Mutating a helical minibinder against a phosphoenolpyruvate-utilizing N-terminal domain

The target, a phosphoenolpyruvate-utilizing N-terminal domain-containing protein from Gammaproteobacteria: AADKVDQEVERFLSGLAKASAQLEAIRTKAGETFGEEKEAIFEGHIMLLEHEGLEQEIIALIKDKHMTADAAAHEVIEGQATAPEELDDEYCKERAADVRDIGKRLLHNVPGLAIIDLRANQEEVILV

The starting minibinder, 93 residues long: SSSEEEELKIIKLKEPMMGLYVLLKFIILRFKKKKSGDDDSEEDMEKIDELLEIYEELMEELDETDDPEEAEEIKKELLKVVKEIFKLLKKYR

Here is the predicted structure of the unmutated complex.
Amino acid sequence: AADKVDQEVERFLSGLAKASAQLEAIRTKAGETFGEEKEAIFEGHIMLLEHEGLEQEIIALIKDKHMTADAAAHEVIEGQATAPEELDDEYCKERAADVRDIGKRLLHNVPGLAIIDLRANQEEVILV
Amino acid sequence: SSSEEEELKIIKLKEPMMGLYVLLKFIILRFKKKKSGDDDSEEDMEKIDELLEIYEELMEELDETDDPEEAEEIKKELLKVVKEIFKLLKKYR
């Protein structure tokens, strides 16, 4: 019970660290390949992923509602992508795709029951 | 013509900087929703707002220029503003 919750929190934090490291590598490569503008875009994506509020919400779902790390991460990411009050600027509403892309990377590092997703992702491509 | 080529260069500079502006506003909004009543946090958020205003002023200058070299220098200043905003935001990640 309590040890299962601690294990899920640790699984989430490990996946977050891996997703962050992957984005950092992509940011560096984008800077070298495409220039400072593209590097800045990925830096912004890292800021969204590493935002303390995101981490705290996911951990709270794991601890308070006993959700698995992948289910908790999915719920919080979708809430942030679609919450109207958080997107009160017309241009910011169009950024829901950015949030979902970051969420996809996080979820690939905190897989649910299906390892198959990892095999399907063997052709990872650095885009944008 | 040469004038059309220069205009296209400036348009290609503006598009990514507008995209970055939109992304910055979205990030700042997310960070402000989490802010505490901490006095240091409020001061830093005010600095970020000032930097965003500078970004907007630079975008207006970018819209007014016909000179690709001037546009490139304005882009450099825009990117410096982005880096300063990110520096401040990193304190509150």
């Amino acid at each position: 019970a309590a040890d299962k919750v601690d294990q899920e929190v640790e699984r989430f934090l490990s996946g977050l660290a891996k997703a962050s490291a992957q984005l950092e590598a992509i940011r560096t490569k984008a800077g070298e390949t495409f220039g400072e503008e593209k590097e800045a875009i990925f830096e912004g994506h890292i800021m969204l992923l590493e935002h303390e509020g995101l981490e705290q919400e996911i951990i709270a779902l794991i601890k308070d509602k006993h959700m698995t790390a992948d289910a908790a991460a999915h719920e919080v990411i979708e809430g942030q992508a679609t919450a109207p009050e958080e997107l009160d600027d017309e241009y910011c509403k169009e950024r829901a795709a950015d949030v979902r892309d970051i969420g996809k990377r996080l979820l690939h590092n905190v897989p649910g029951l299906a390892i198959i997703d990892l095999r399907a992702n063997q052709e990872e491509v650095i885009l944008v | 013509s040469s004038s059309e080529e220069e205009e296209l260069k400036i348009i290609k500079l503006k598009e990514p900087m507008m995209g970055l502006y939109v992304l910055l506003k979205f990030i700042i909004l997310r960070f402000k929703k989490k802010k505490s009543g901490d006095d240091d946090s409020e001061e830093d958020m005010e600095k970020i707002d000032e930097l965003l205003e500078i970004y907007e002023e630079l975008m207006e200058e970018l819209d007014e220029t016909d000179d690709p070299e001037e546009a490139e220098e304005i882009k450099k200043e825009l990117l410096k503003v982005v880096k300063e905003i990110f520096k401040l935001l990193k304190k509150y990640r």

The site is mostly helical. One target helix presents A40, I41, G44, H45, M47 and L48 among the acidic E36, E37, E43 and E50, with H51 just beyond its end. Nearby lies a second surface, running from Q80 through E86 and D89 to Y91, R95 and V99. The binder's first helix touches both, while its third follows the target from E36 to E50. Every structure and effect described here is a prediction, with no binding measurement behind it.

Each candidate is made from, and compared with, the reference, meaning the best design up to that point. Mutations are always in the binder.

1. With L29→H/R30→Q, the modelled interaction is about as strong as before. The histidine gives up the leucine's packing against target E86, while the glutamine keeps both a backbone hydrogen bond to target H51 and the contact with Q80. That hydrogen bond evidently does not require arginine, and the contact made by binder L29 seems to be worth little. The starting design remains the reference.

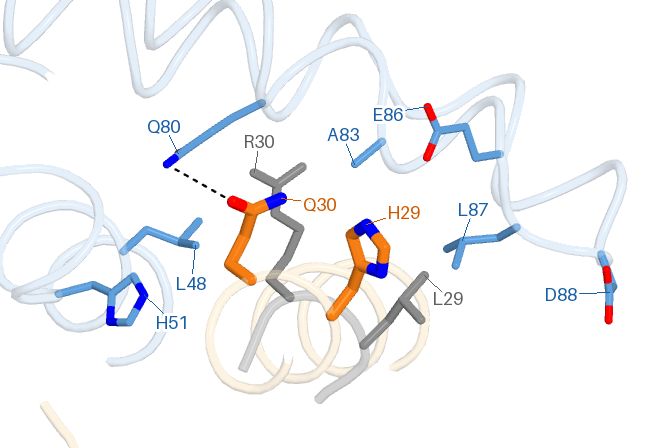
R30→Q and L29→H near target H51, Q80 and E86, with old side chains in gray, new ones in orange and target residues in blue. Dashes in these pictures mark polar contacts in a single prediction; the text goes by what most predictions agree on, which may be fewer bonds.

2. L23→M/I27→M is predicted to destabilize the complex severely. Binder L23 lies against target I41 and H45, whereas methionine touches I41 and G44. At position 27, methionine keeps target G44 and L48 and adds M47, but nearby binder F26 loses target V99. Both replacements are hydrophobic, so the trouble may be shape: long, flexible chains could fit this surface less well than compact, branched ones. The two effects cannot be separated.

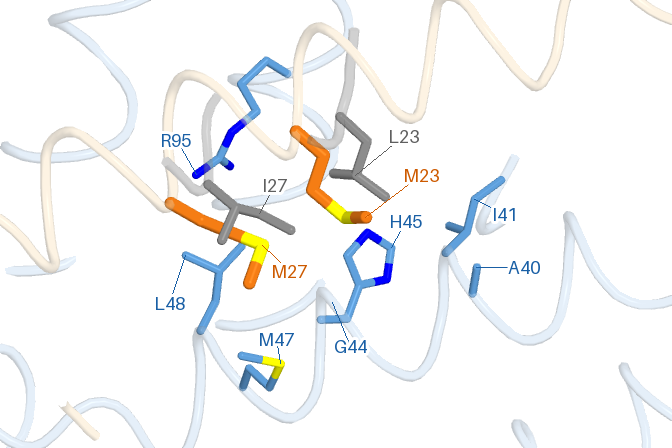
L23→M and I27→M beside target I41, G44, H45, M47 and L48.

3. The set L23→P/K25→L/F31→L/K34→Q is computed to be highly unfavorable. The model cannot place this binder reliably, so there are no new contacts to interpret. The original residues pack on target I41, H45, M47 and H51, form a salt bridge with D89 and hydrogen bond to Q56. Proline is the natural suspect, since it lacks the amide hydrogen needed in the middle of a helix, although the other three mutations may contribute.

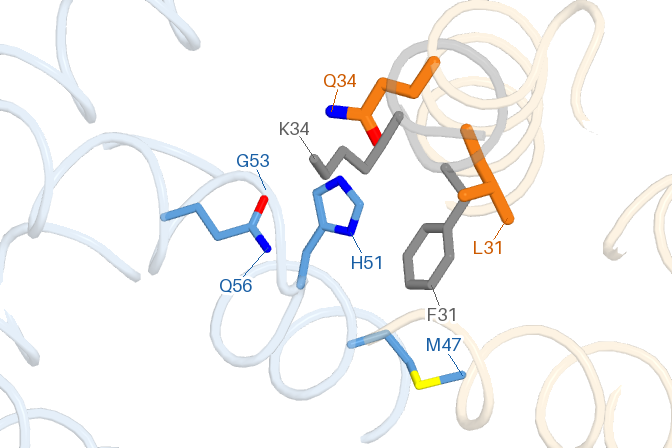
K34→Q and F31→L near target M47, H51, G53 and Q56, with the candidate laid onto the earlier design's pose.

4. R30→L/L79→I leaves predicted binding essentially unchanged. Leucine at position 30 packs on target H51 and Q80 without the earlier hydrogen bond, and binder L23 picks up target L48. In the third helix, isoleucine rests on target E36 and E37 just as leucine does. Position 30 appears able to exchange a polar interaction for a nonpolar one at little net cost.

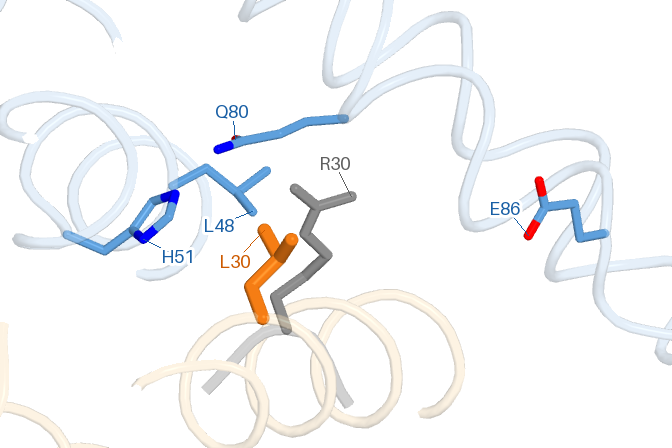
R30→L among target L48, H51, Q80 and E86.

5. K25→R/R30→K/K34→M is also computed to be roughly neutral. Despite keeping the charge, arginine at position 25 does not hold the salt bridge to target D89. Lysine at 30 hydrogen bonds to the backbone of target Q80 instead of to H51, and methionine at 34 keeps target G53 but lets go of H51 and Q56. These polar links are probably modest contributors, as is common where water competes for the same groups.

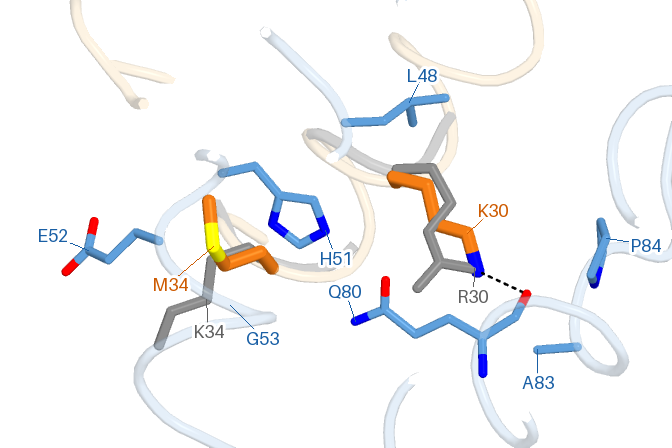
R30→K and K34→M near target H51, G53 and Q80.

6. The modelled interaction gets weaker with V22→R/F31→H/Y92→E. Arginine at position 22 keeps target Y91 and trades packing on R95 for a salt bridge with E94. Histidine at 31 makes no lasting contact where phenylalanine covers target M47 and H51, and glutamate at 92 loses the tyrosine's faint touch on H51. Lost packing could be responsible, as could the extra negative charge near an acidic target. The starting design is still the reference.

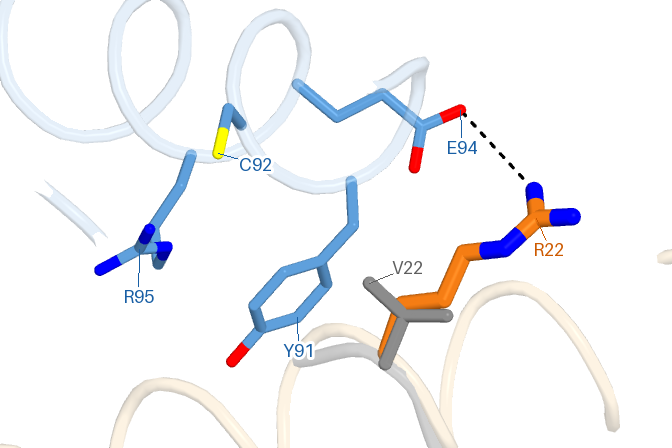
V22→R beside target Y91, E94 and R95.

7. V22→G/K33→D is predicted to boost binding, and this candidate becomes the reference. Glycine only grazes target Y91 and R95, on which the valine packs, and aspartate gives up the lysine's contact with target E86. The contacts do not explain the gain, since both mutations remove interactions. Taking away the valine side chain may let the helix settle more comfortably, but neither mutation is tested alone.

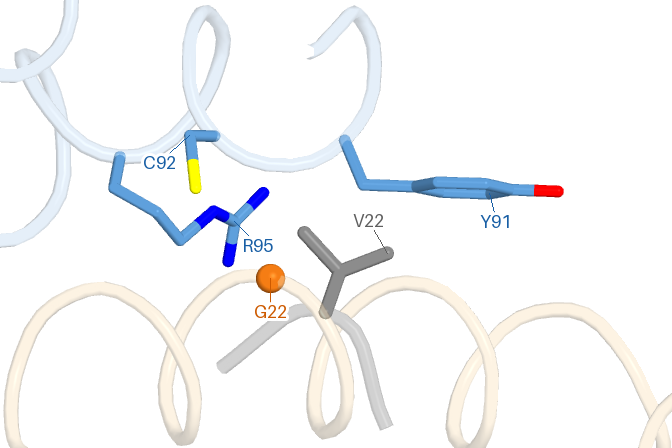
V22→G next to target Y91, C92 and R95.

8. G19→E/Y21→F/K34→Y/L79→M is predicted to stabilize the complex, and all four mutations pass into the new reference. In the preceding model, binder K34 packs only on target H51; tyrosine spreads across H51, E52 and G53 and hydrogen bonds to Q56. A broad ring with a polar tip plausibly suits this turn. Glutamate at position 19 replaces a backbone hydrogen bond to target R95 with packing on I41, though it comes close to the like charge of D98. Phenylalanine at 21 keeps target Y91, and methionine at 79 keeps E36 and E37. The credit belongs to the set as a whole.

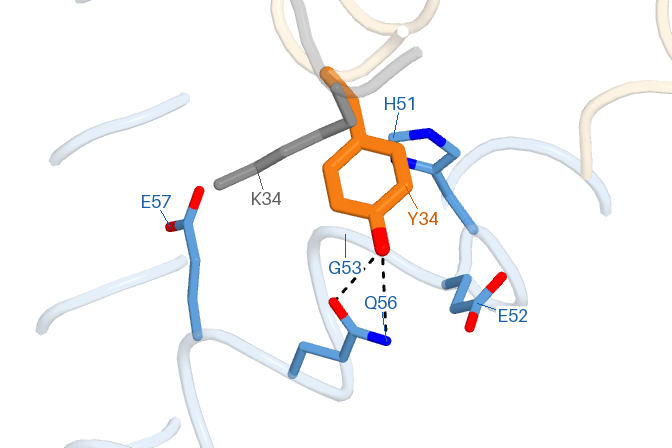
K34→Y alongside target H51, E52, G53 and Q56.

9. L20→H/K90→F is predicted to diminish binding sharply. Histidine still sits on target A40 and I41 and even hydrogen bonds to the backbone of E37, but it puts a polar ring on a nonpolar patch. Phenylalanine at position 90 cannot replace the lysine's salt bridge with target E43, and it scarcely reaches M47, against which the lysine packs. Either change could be costly, and the candidate is dropped.

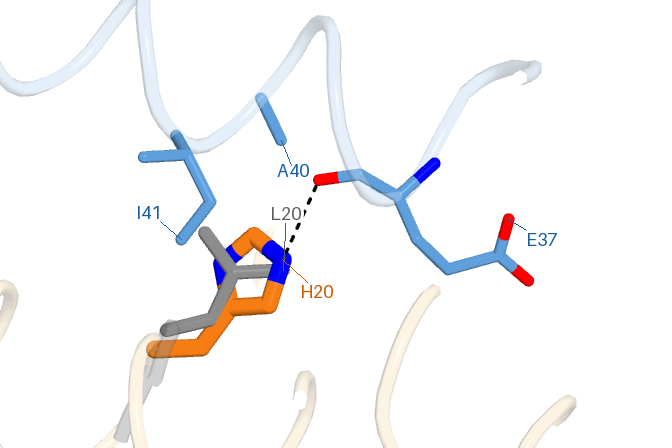
L20→H against target E37, A40 and I41.

10. F31→R/K90→R makes no appreciable difference to the modelled interaction. Arginine at position 31 replaces ring packing on target H51 with hydrogen bonds to H51 and the backbone of M47. At 90, arginine keeps the salt bridge with target E43 while losing the packing on M47. It seems that position 31 can use polar contacts in place of nonpolar ones, and that either basic residue can serve at 90.

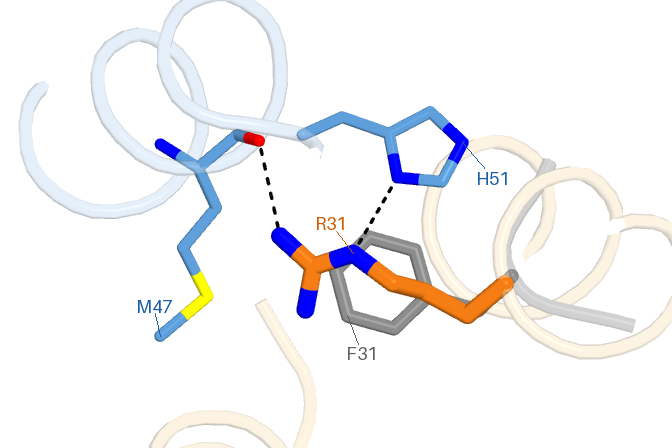
F31→R near target M47 and H51.

11. With L20→F/R30→Q, the modelled interaction gets much weaker. The phenylalanine retains target A40 and I41 and extends to E37, which binder M17 no longer touches. Glutamine at position 30 keeps a hydrogen bond to target H51 but loses Q80. Because R30→Q is tolerated in candidate 1, albeit in a different background, suspicion falls mainly on position 20. A ring there may be too bulky or too rigid, whether it is polar or not.

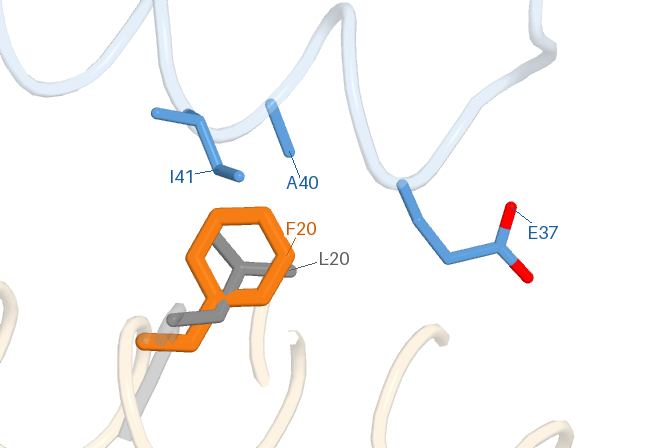
L20→F against target E37, A40 and I41.

12. M18→I/L20→F/I27→V/Y34→I is computed to be strongly unfavorable. Isoleucine at position 18 packs more fully on target Y91, phenylalanine at 20 touches A40 and I41 as leucine does, and valine at 27 adds M47 to G44 and L48. Isoleucine at 34 keeps target H51 and G53 but loses E52 and the hydrogen bond to Q56. That loss may matter, yet the recurrence of a large penalty with a ring at 20 again suggests a poor fit there, even with the same partners in contact.

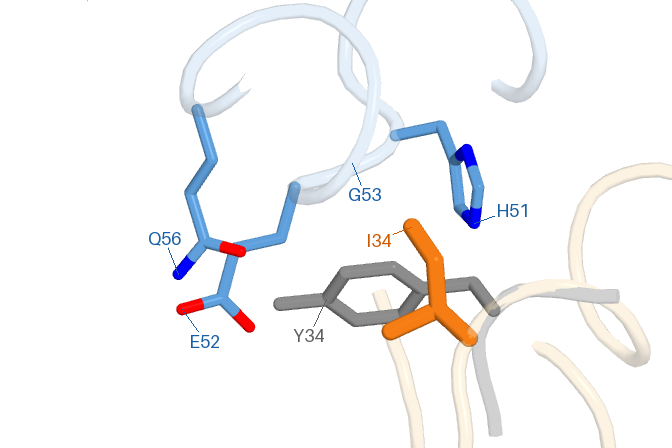
Y34→I near target H51, E52, G53 and Q56.

13. P16→K/E19→H/L23→F/F26→Y is predicted to destabilize the complex. Lysine at position 16 leaves target E37, and histidine at 19 moves from I41 to Y91. Phenylalanine at 23 has the same target partners as the leucine, I41, G44, H45 and R95, while tyrosine at 26 forms hydrogen bonds with target Q80. Meanwhile binder L20 loses target A40 and binder F21 loses Y91. The larger side chains may be nudging the helix out of place, and the new hydrogen bonds do not rescue the set.

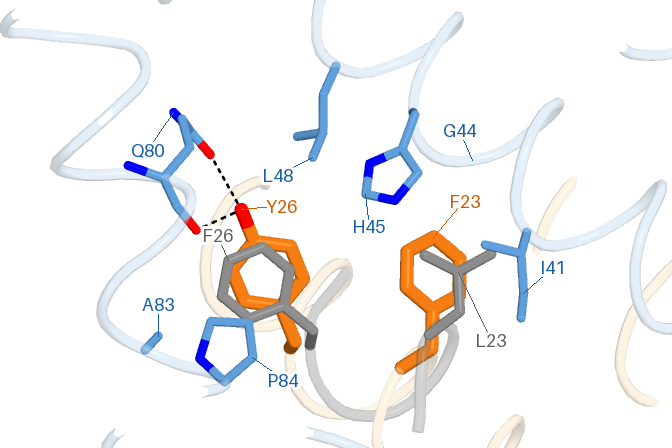
F26→Y and L23→F among target I41, G44, H45, L48, Q80 and P84.

14. Predicted binding diminishes with E19→N/F21→M/L89→Y. Asparagine relieves the like-charge approach to target D98, but only brushes I41. Methionine at position 21 gives up the ring's packing on target Y91. In the third helix, tyrosine keeps target M47 and reaches H51, while binder F31 loses its own contact with that histidine. The candidate appears to surrender useful packing in the first helix for little in return.

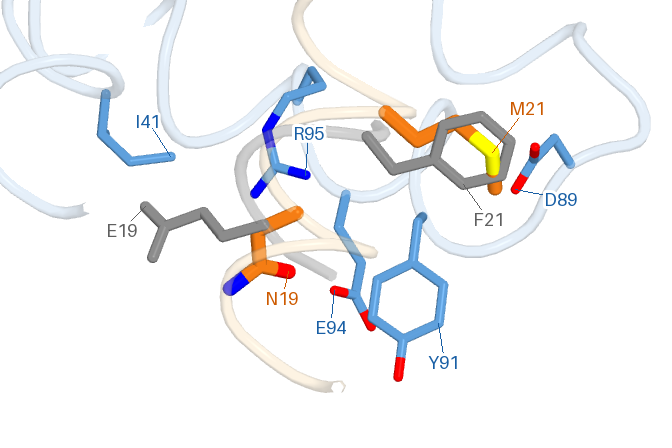
E19→N and F21→M near target I41, D89, Y91, E94 and R95.

15. L23→V/F26→Y/I27→V/Y34→A neither strengthens nor weakens the modelled interaction to any clear degree. Valine at position 23 loses target I41 but holds G44, H45 and R95, and valine at 27 covers G44, M47 and L48. Tyrosine at 26 packs on target L48, P84 and V99 and hydrogen bonds to the backbone of Q80. Alanine at 34 abandons nearly all of the tyrosine's contacts, so that ring is not indispensable, at least in this combination. Smaller branched side chains seem acceptable at 23 and 27, and the tolerance of I27→V points further toward position 20 in candidate 12.

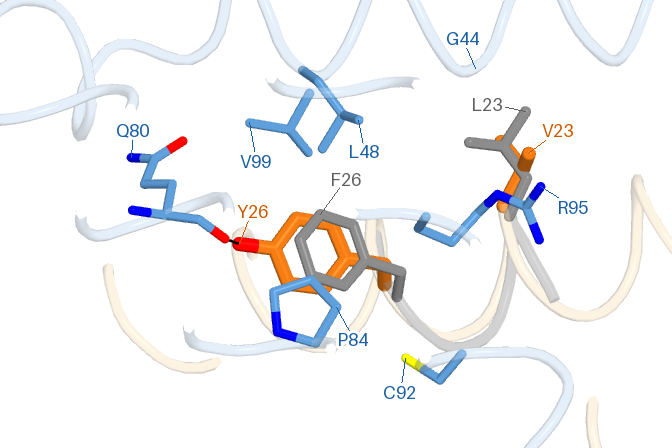
F26→Y and L23→V among target G44, L48, Q80, P84, R95 and V99.

16. F26→L/L29→Y/K75→A is computed to be favorable and is carried forward as the reference. Leucine at position 26 packs on target L48 and P84, whereas the phenylalanine contacts L48, E86, R95 and V99. Binder I27 also gains target M47. Neither residue at position 29 has a persistent partner, and alanine at 75 removes a salt bridge with target E37. A smaller side chain at 26 may seat the helix better, but the contacts alone do not account for the improvement, and the mutations away from that spot could also help.

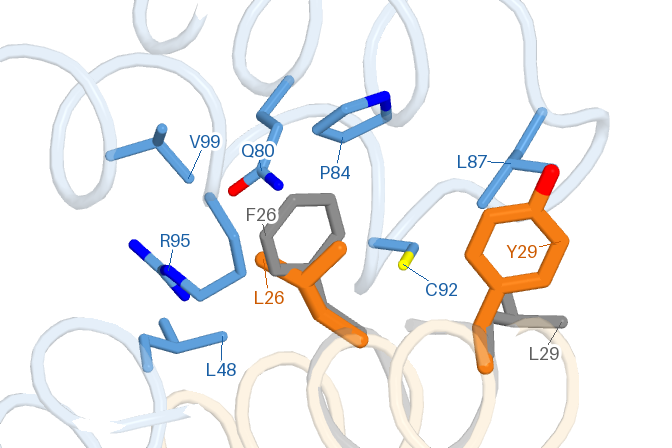
F26→L and L29→Y near target L48, P84, L87, R95 and V99.

17. F21→H/L23→A is predicted to weaken binding greatly. Histidine preserves the packing on target Y91, but alanine loses the leucine's whole footprint on I41, G44, H45 and R95. The neighbors rearrange too: binder L26 shifts from target P84 toward R95 and V99, and binder I27 loses M47. The likeliest explanation is that a methyl group is too short to fill the space between the two target surfaces, which valine can still manage.

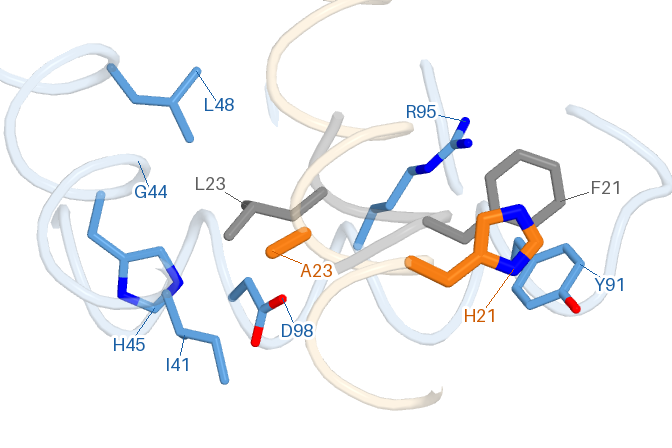
L23→A and F21→H near target I41, G44, H45, Y91 and R95.

18. The modelled interaction gets weaker with L26→Y/R30→M/M79→I. Tyrosine keeps target L48 and P84, adds V99 and hydrogen bonds to Q80, yet binder I27 loses target M47. Methionine at position 30 leaves target Q80 for L48 and H51, and isoleucine at 79 stays on E36 and E37. Since earlier candidates tolerate changes at 30 and 79, the return of a ring at 26 is a plausible cause, though it is not isolated.

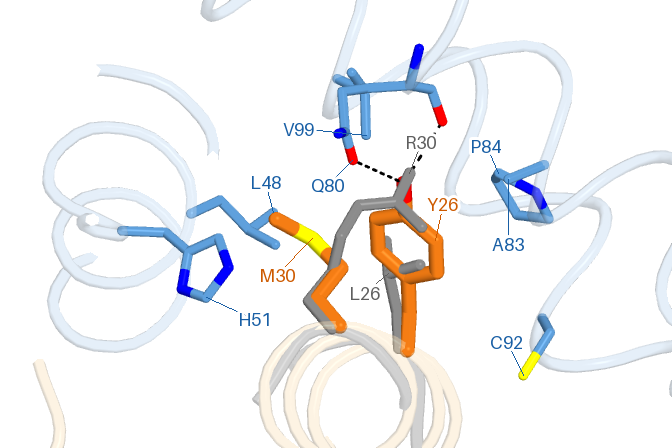
L26→Y and R30→M among target L48, H51, Q80, P84 and V99.

19. F21→Q/L23→A/F31→A/K83→R is predicted to destabilize the complex substantially. Glutamine still packs on target Y91, and arginine maintains the salt bridge with target E36. The alanines are where contact disappears: position 23 retains only a glancing touch on target R95, and position 31 hardly reaches H51. Together with candidate 17, this supports the inference that position 23 needs more bulk than alanine offers. The reference is unchanged.

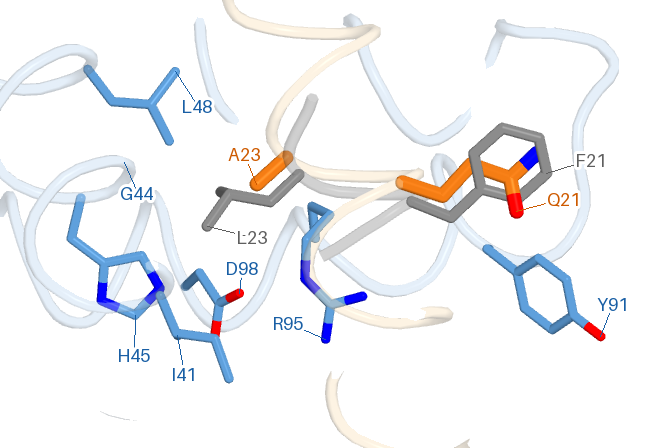
L23→A and F21→Q near target I41, G44, H45, Y91 and R95.

The best design overall is candidate 16, which combines G19→E/Y21→F/V22→G/F26→L/L29→Y/K33→D/K34→Y/K75→A/L79→M. Its interface is modelled with confidence, and it is predicted to bind much more strongly than the starting design.

Its sequence: SSSEEEELKIIKLKEPMMELFGLLKLIIYRFKDYKSGDDDSEEDMEKIDELLEIYEELMEELDETDDPEEAEEIAKELMKVVKEIFKLLKKYR

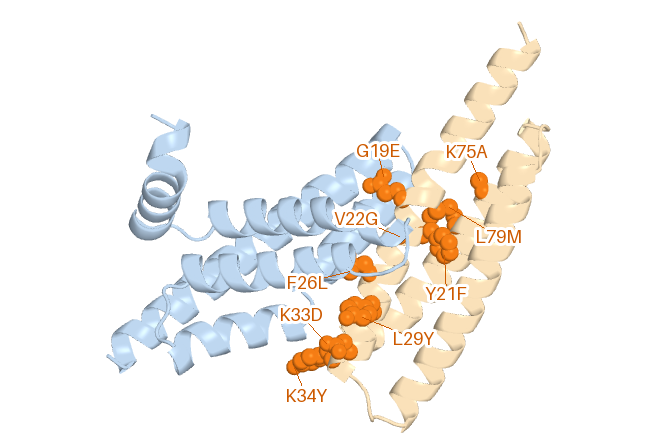
The whole final complex, with the target in pale blue, the binder in pale orange and side chains that differ from the start as orange spheres.

What the predictions favor against this target is a row of medium-sized, branched aliphatic side chains on the binder's first helix. Position 20 does best as leucine on target A40 and I41. Position 23 suits leucine over target I41, G44, H45 and R95, with valine tolerated. Isoleucine or valine at 27 covers target G44, M47 and L48, and the best design has leucine at 26 against L48 and P84. Most of these preferences are inferred from combined mutations.

Around that row, the favored design has glycine at 22, phenylalanine at 21 on target Y91, and tyrosine at 34 near target H51, although the tyrosine is not essential. Position 31 accepts phenylalanine or arginine, both of which engage target H51, and position 30 takes several kinds of side chain. On the third helix, binder F86, which is never varied, lies across target A40, E43, G44 and M47, while basic residues at binder 83, 90 and 93 pair with target E36, E43 and E50.

The predictions argue against rings at position 20, against alanine or proline at 23, and against methionine at 23 and 27 together. Phenylalanine at 23 and the loss of the positive charge at 90 also appear only in poorer candidates. Tyrosine at 26 never comes with a predicted gain despite its hydrogen bonding, which suggests that the fit of the central side chains matters more here than added polar contacts.